Designing a minibinder against an alphaproteobacterial esterase/lipase

The site on this esterase/lipase poses a problem of mixed chemistry. Exposed methionines, prolines and other nonpolar side chains lie across helices and loops, interspersed with charged and hydroxyl-bearing residues. A binder has to cover the greasy parts without stranding the polar ones away from water. The starting design is a helical minibinder of 66 residues that meets the site with its first, second and fourth helices.

Target sequence: MDTLQAADTGIWTRAFSNRRNDLITDEVIAKLPQESQAGLRQFSVERLMAYGVHHADAVELRARVAFGERWQTVATNLAEECLAPPPGEIAPPSAVTRANRLYRASALIRMSQMMMLTNTDERYDIYRRAAQLYAEAAAITDDRFRREIDTRAGPVALWRYPAKTDKALARVIVIGGVEGWAMDFSEMGTTLSALGMEAILIDQPGQGETRMVLGTYLRRNWLDAYRDVIDVFEHEESLPLATVGLSMGGSFAIHLAANEPRILACCDNGGTSLPIGAKTMPVPYQRITAHCGDVGEAEVDAIWQTVKPVDPENPVRCPLLIVHGELDPLISKMDATHLFNSAASTDKTMAIYSDGDHCLYNHSDDKHALIGDWLTSRLTRA

Starting binder sequence: MTEEQMAEYDPEFLRLFTELMDLIYLYLYDGDEEAGKEIEEMLEETENPLMRKNLRKTYEFHKEHA

Modelled complex:
Amino acid sequence: MDTLQAADTGIWTRAFSNRRNDLITDEVIAKLPQESQAGLRQFSVERLMAYGVHHADAVELRARVAFGERWQTVATNLAEECLAPPPGEIAPPSAVTRANRLYRASALIRMSQMMMLTNTDERYDIYRRAAQLYAEAAAITDDRFRREIDTRAGPVALWRYPAKTDKALARVIVIGGVEGWAMDFSEMGTTLSALGMEAILIDQPGQGETRMVLGTYLRRNWLDAYRDVIDVFEHEESLPLATVGLSMGGSFAIHLAANEPRILACCDNGGTSLPIGAKTMPVPYQRITAHCGDVGEAEVDAIWQTVKPVDPENPVRCPLLIVHGELDPLISKMDATHLFNSAASTDKTMAIYSDGDHCLYNHSDDKHALIGDWLTSRLTRA
Amino acid sequence: MTEEQMAEYDPEFLRLFTELMDLIYLYLYDGDEEAGKEIEEMLEETENPLMRKNLRKTYEFHKEHA
Repeated sequence: MDTLQAADTGIWTRAFSNRRNDLITDEVIAKLPQESQAGLRQFSVERLMAYGVHHADAVELRARVAFGERWQTVATNLAEECLAPPPGEIAPPSAVTRANRLYRASALIRMSQMMMLTNTDERYDIYRRAAQLYAEAAAITDDRFRREIDTRAGPVALWRYPAKTDKALARVIVIGGVEGWAMDFSEMGTTLSALGMEAILIDQPGQGETRMVLGTYLRRNWLDAYRDVIDVFEHEESLPLATVGLSMGGSFAIHLAANEPRILACCDNGGTSLPIGAKTMPVPYQRITAHCGDVGEAEVDAIWQTVKPVDPENPVRCPLLIVHGELDPLISKMDATHLFNSAASTDKTMAIYSDGDHCLYNHSDDKHALIGDWLTSRLTRA
Repeated sequence: MTEEQMAEYDPEFLRLFTELMDLIYLYLYDGDEEAGKEIEEMLEETENPLMRKNLRKTYEFHKEHA
């Protein structure tokens, strides 16, 4: 039964509590609960947007948290606000509007678990809800498709973005890091797709839906997951293959490129030369421990020691692009330089953004253009 | 979160950490002995005990794995 909404005429108001972010000083942050301090210090507006949070939502999340509300609560409430019909809504909303609301809600729900460091049922339930919202939006936009592939390392989830062109130029595997995964980096997917590449945004063992929905954890055989995924897609359509890694995903991408001859080009954005070095830092170590599930510390260390983007006996040799932000608070310039110097590639470039942050969240559009054009150049030269 | 974990979100710690990492790579991989002296000076001059502990752990770990 459907009756027309008479309330969409006349004078009505939508109320927002958007507060100025320029008033969020170190002094303000220091007075807040620990979760809120961690969230505000770790997630700039730019970083939130890079993870798929809309600008207005990012500003509002940070503002409400700065005024004393808890990070998880605000992120969750904002997601519910995105899903609720606003005052004066023109009913029925378009498919574009519905998909946009679902993607926004998914991003905010993913942010609500971001300060959780361990594997809990609550965290998994949050991530499943975010995945359901994202899948509902994707069914409307029809531009990205979830795949689940059985591998020797366990079932793996990924989001496939078909090339927008009739004939794909290449396939690109996109690898997330310790905290950001396939659903977070949709703009990389849409950028590569628009450039005529099939983008495979993978949640490797221990990441995203692969960990939190499928229960597949990082193990010593993680490389076999990539080989099996590549086998599936190559059997369906043989294409030139490259990889792009973000943050810790850059370290995985370089290791993959050095150990999988089918990888013809590799881009690292924000990777470390020594992934197990995270052991020296309590928060990063707890996060990489969660990738491995409930195994002991010795096994966590053993698993992460297998990730070797720098390996004198087996260096990367394909064309390599390293993109580095000089203001990166996590990955030093010399760490990125060590990745560059250790590569045996004859075609290697290190692009430095003098004001760039971690993974260039503050230059997302420019970095997507750089990476996309670089890949196009190297994958069409063969 | 523990106090040790919260120290890692301090902007001063993050600045010291990246400076430490630069010095570590200069010392351990490029053979710059002056960088090694600068590391020890940094650790001695870091007043916050939790930050100093974390920076020291990072340095000792890399010495073992270099």

All structures and effects on binding described here come from prediction, and none from a laboratory test. Each round makes substitutions in the best design so far and is judged against it.

Round 1 combines E8M, P11W, D22E and L26E. In the binder's first helix, Glu8 lies against the target's Met281, Pro282 and Val283 and hydrogen bonds to the Val283 backbone. In the second, Pro11 touches target Arg41, while Asp22 and Leu26 meet target Met334, with Asp22 hydrogen bonding to that residue's backbone and to Ser332. With these substitutions, predicted binding weakens, and they are dropped. Met8 and Trp11 find contacts, but neither new glutamate holds on to the target, and binder Tyr25 loses its hydrogen bonds to target Ser273 and Asp335. Lost anchoring around Met334 is a plausible cause, though no substitution is isolated.

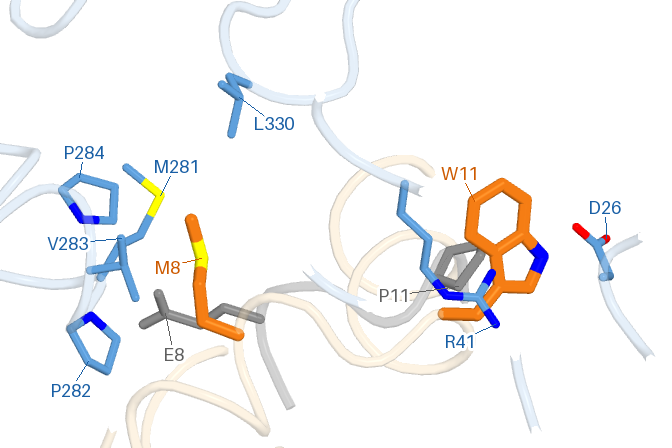
E8M and P11W near target Asp26, Arg41 and Met281 to Pro284, with old side chains gray, new ones orange and target residues blue. In every panel, a dashed line is a polar contact in that particular model; the description keeps to bonds found in a majority of the models.

Round 2 tries E4T, M6S, L14I and Y29W. On the target, the original residues touch Pro282 (Glu4), Gln34 and Gln37 (Met6), Pro329 (Leu14) and His338 (Tyr29). This set sends predicted binding down and is discarded. The model cannot place the binder reliably, so there are no new contacts to explain the loss.

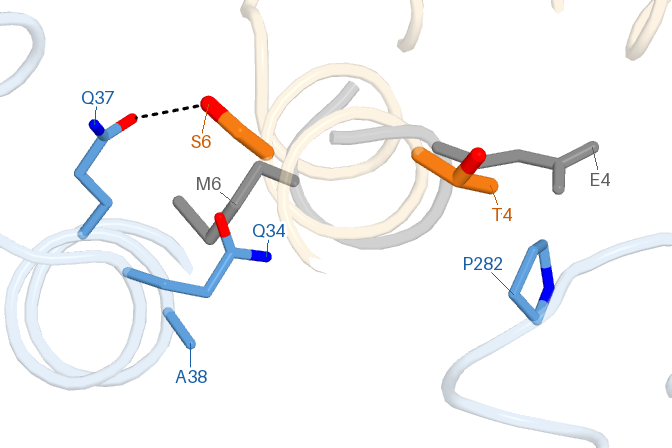
M6S and E4T with target Gln34, Gln37, Ala38 and Pro282.

Round 3 makes P11Q, F13D, N54D and H65L. Binder Pro11 and Phe13 rest on target Arg41 and Met281. In the fourth helix, Asn54 only grazes target Thr280 and Pro282, and His65 grazes Gln305. Once these changes are made, the binder is expected to grip far more loosely, and none is kept. Its placement is again uncertain. Putting an aspartate where a ring covered methionine is chemically suspect, but any of the substitutions could contribute.

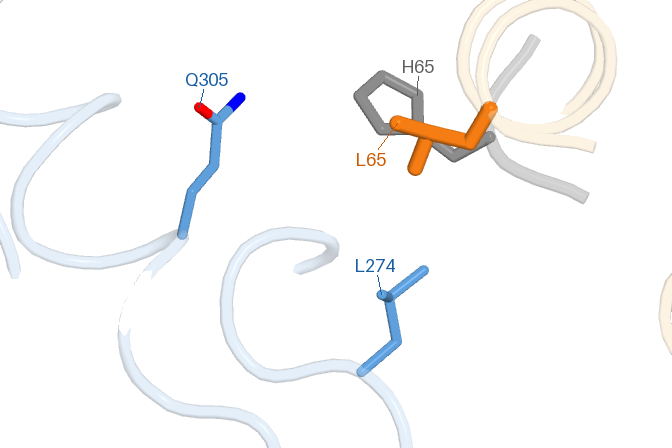
H65L with target Leu274 and Gln305.

Round 4 tests H62R, at a fourth-helix position that leans on target Leu274. The prediction is that this substitution improves binding, and it is carried forward. Arg62 keeps the leucine contact and adds a salt bridge to target Asp335, although binder Leu26 slips off Met334. Arginine probably suits the spot because its long stem can lie on the leucine while its charged tip reaches the acid.

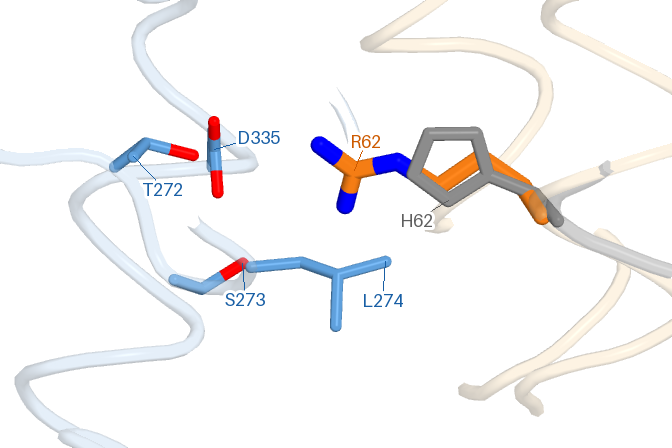
H62R with target Thr272, Ser273, Leu274 and Asp335.

Round 5 tests M6L, where the first-helix methionine touches target Gln34 and Gln37. According to the structural model, binding is essentially unaffected, so Met6 stays. Leucine retains only the Gln34 contact, which suggests that touching Gln37 adds little.

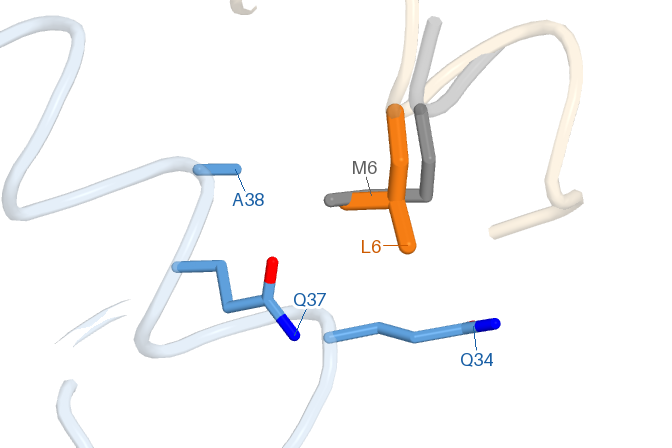
M6L with target Gln34, Gln37 and Ala38.

Round 6 combines M6F, P11S, M21A and D22G. Binder Met6 touches the same glutamines, Pro11 meets target Arg41, Met21 brushes Ser332, and Asp22 hydrogen bonds to Ser332 and the Met334 backbone. With this set, modelled binding weakens sharply, and it is dropped. Phe6 preserves the glutamine contacts, but Ser11 has no stable partner, Gly22 loses the aspartate's hydrogen bonds, and binder Thr18 leaves target Pro329. Glycine also tends to destabilize helices. Position 22 is a likely contributor, though its effect cannot be separated from the rest.

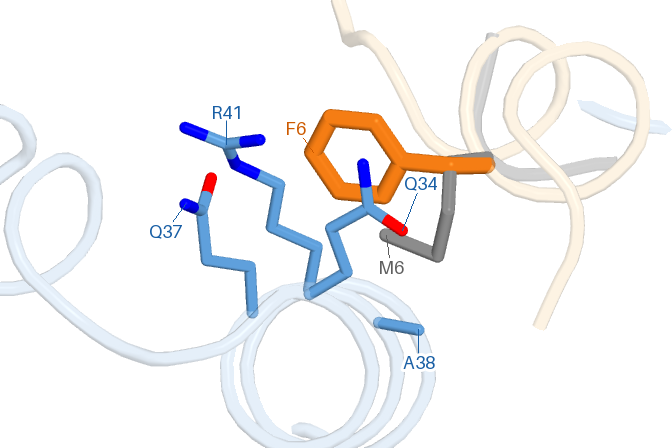
M6F with target Gln34, Gln37, Ala38 and Arg41.

Round 7 tests E8Y, replacing the glutamate that lies along target Met281 to Val283 and hydrogen bonds to the backbone there. Tyrosine takes predicted binding up and is kept. It gives up the hydrogen bond and the Pro282 contact, and covers Met281, Val283 and Pro284. A broad ring plausibly fits this nonpolar patch better than a carboxylate does. Methionine reached the same residues in round 1, but the accompanying changes obscure its value.

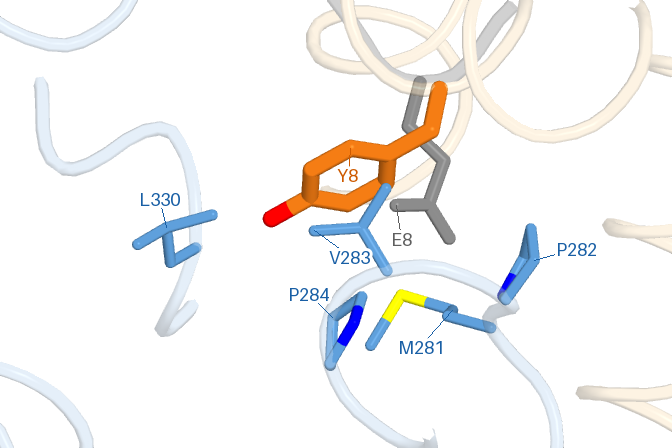
E8Y with target Met281 to Pro284 and Leu330.

Round 8 tests Y9F next door. Binder Tyr9 sits against target Ala38, Gln42 and Val283, and hydrogen bonds to Gln42. Once the hydroxyl is removed, the binder is predicted to grip about as tightly as before, and Tyr9 is retained. Phenylalanine touches the same residues without the hydrogen bond, so the ring seems to supply most of this position's contribution.

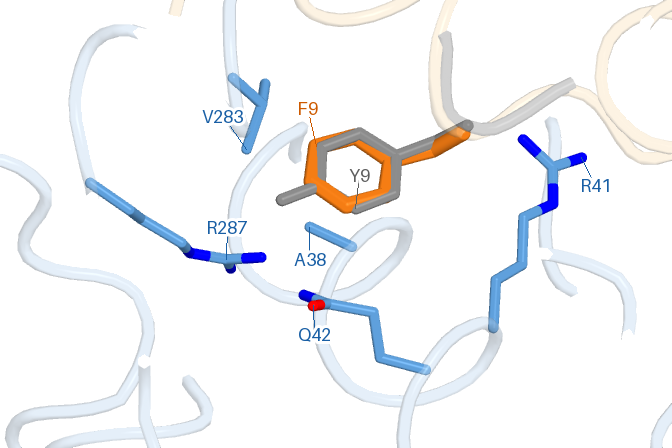
Y9F with target Ala38, Arg41, Gln42, Val283 and Arg287.

Round 9 tests R62M. In the current model, binder Arg62 rests on target Leu274, but its salt bridge is not evident. Methionine is predicted to compromise binding, so arginine stays. Met62 also touches Leu274, and binder Leu26 regains Met334, so the contacts alone do not explain the decline. Since arginine outperforms both histidine and methionine, a positive charge within reach of target Asp335 probably matters.

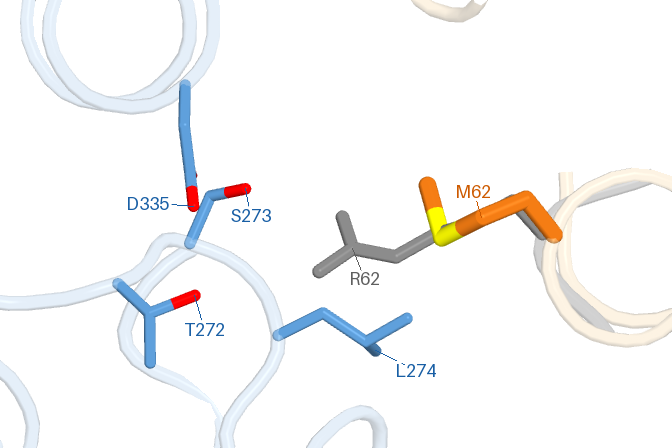
R62M with target Thr272, Ser273, Leu274 and Asp335.

Round 10 tests M21R, at a second-helix position that only skims target Ser332. According to the model, the substitution decreases binding, and it is discarded. Arg21 packs against Ser332 and hydrogen bonds to the backbone of target Asp328 and Leu330. However, binder Thr18 loses Pro329, and Asp22 loses its bond to the Met334 backbone. The new interactions appear to come at the expense of more useful ones nearby.

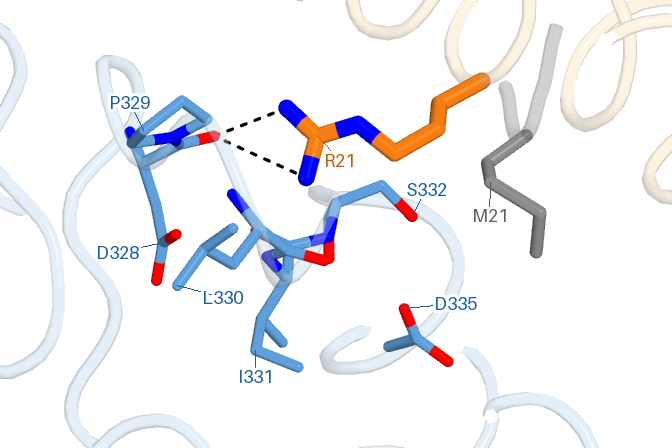
M21R with target Asp328 to Ser332 and Asp335.

Round 11 tests Y25I. Binder Tyr25 lies against target Met334 and His338, and the hydrogen bonds it made in the starting design are absent at this stage. With isoleucine, predicted binding improves, and the change is adopted. Ile25 keeps both contacts, binder Leu26 returns to Met334, and Arg62 now hydrogen bonds to target Ser273 and pairs with Asp335. Those were the tyrosine's original polar partners, so the smaller side chain may be leaving room for arginine to engage them.

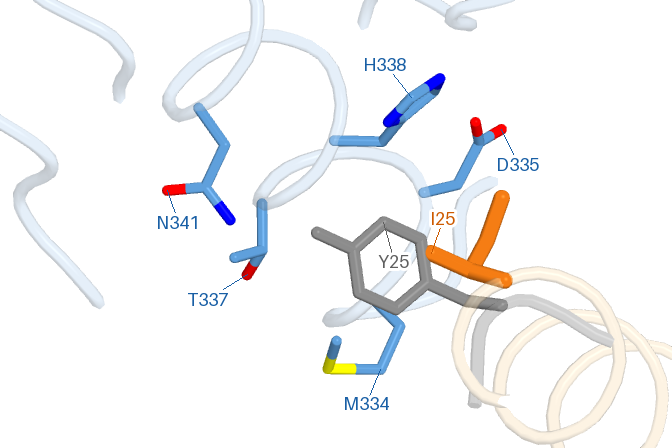
Y25I with target Met334, Asp335, Thr337, His338 and Asn341.

Round 12 tests T18I, where the second-helix threonine touches target Pro329 and Ser332. The substitution leaves predicted binding flat and is not adopted. Ile18 spreads across the target loop from Pro329 through Leu330 and Ile331 to Ser332, and binder Ile25 gains a contact with Asp335. Why this wider coverage brings no clear benefit is not apparent.

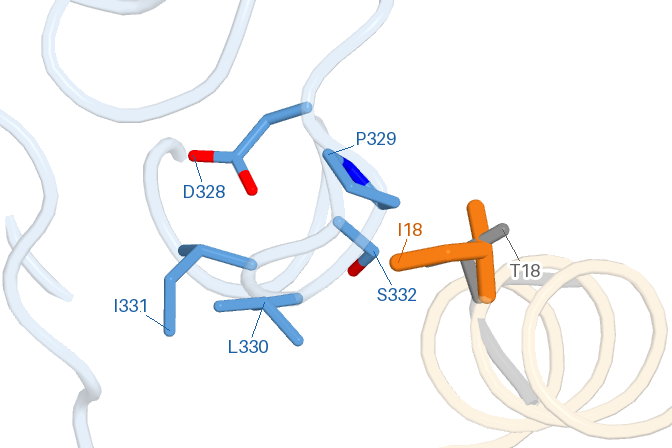
T18I with target Asp328 to Ser332.

Round 13 combines Q5E, T18I, M51F and R52K. Binder Gln5 touches target Val283 and hydrogen bonds to Gln286, Thr18 meets Pro329 and Ser332, and the fourth helix's Met51 and Arg52 have no lasting target contact. Once these are changed, the binder is expected to grip more tightly, and the whole set is kept. Glu5 preserves the glutamine's interactions, Ile18 covers the loop as in round 12, and Phe51 and Lys52 stay off the interface. Because T18I alone was neutral, the gain seems to need at least one of the others, perhaps through electrostatics or the binder's own packing. The contacts do not settle which.

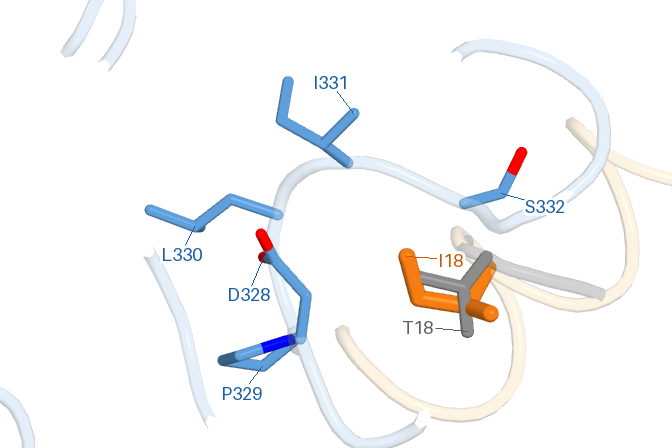
T18I with target Asp328 to Ser332.

Round 14 revisits Y9F in the updated binder, where Tyr9 touches target Ala38, Gln42 and Val283 without a hydrogen bond. The model indicates that binding would be essentially untouched, and Tyr9 remains. Phenylalanine makes the same contacts, again suggesting that the hydroxyl is dispensable.

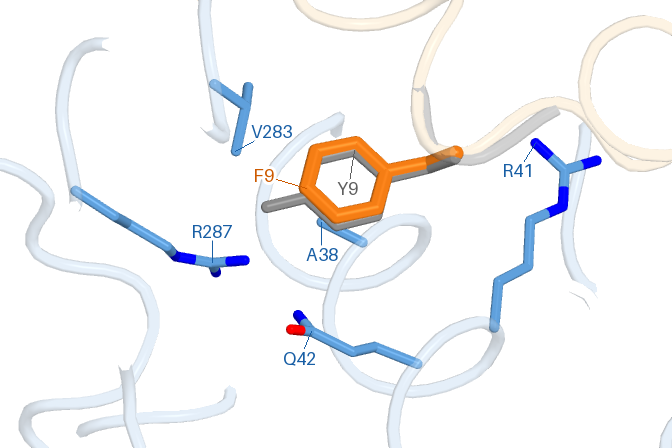
Y9F with target Ala38, Arg41, Gln42, Val283 and Arg287.

The best design overall carries Q5E, E8Y, T18I, Y25I, M51F, R52K and H62R. It is predicted to bind far better than the starting design, with a confidently modelled interface.

Final binder sequence: MTEEEMAYYDPEFLRLFIELMDLIILYLYDGDEEAGKEIEEMLEETENPLFKKNLRKTYEFRKEHA

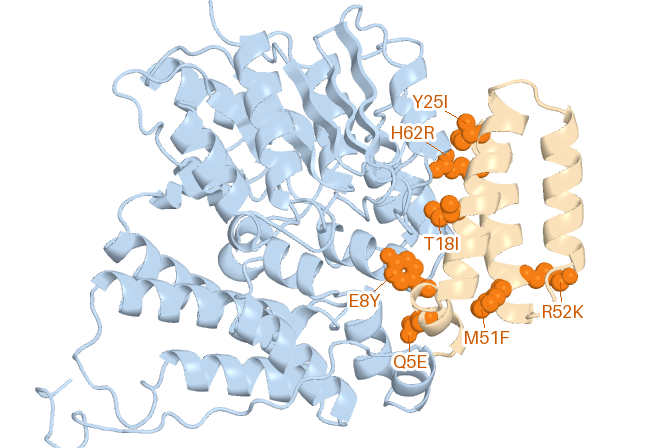
The final complex, with the target pale blue, the binder pale orange and side chains that differ from the start shown as orange spheres.

For this target, the predictions favor nonpolar coverage supported by well-placed polar anchors. The clearest preferences in the binder are tyrosine at 8 over the target's Met281 to Pro284 patch, a compact hydrophobic residue at 25 against Met334 and His338, and arginine at 62 to span Leu274, Ser273 and Asp335. Position 9 accepts tyrosine or phenylalanine, position 6 methionine or leucine, and position 18 threonine or isoleucine.

The final model also places binder Phe13 and Phe17 on target Met281, Leu14 on Pro329, and Phe61 across the stretch from Leu274 to Thr280, while Asp22 hydrogen bonds to Ser332 and the Met334 backbone. None of these was varied alone, but preserving them is prudent, and both sets that replaced Asp22 were predicted to bind less well. The predictions argue against removing the positive charge at 62, putting arginine at 21, or adding contacts that unseat the neighboring ones along the target's Pro329 to Met334 stretch.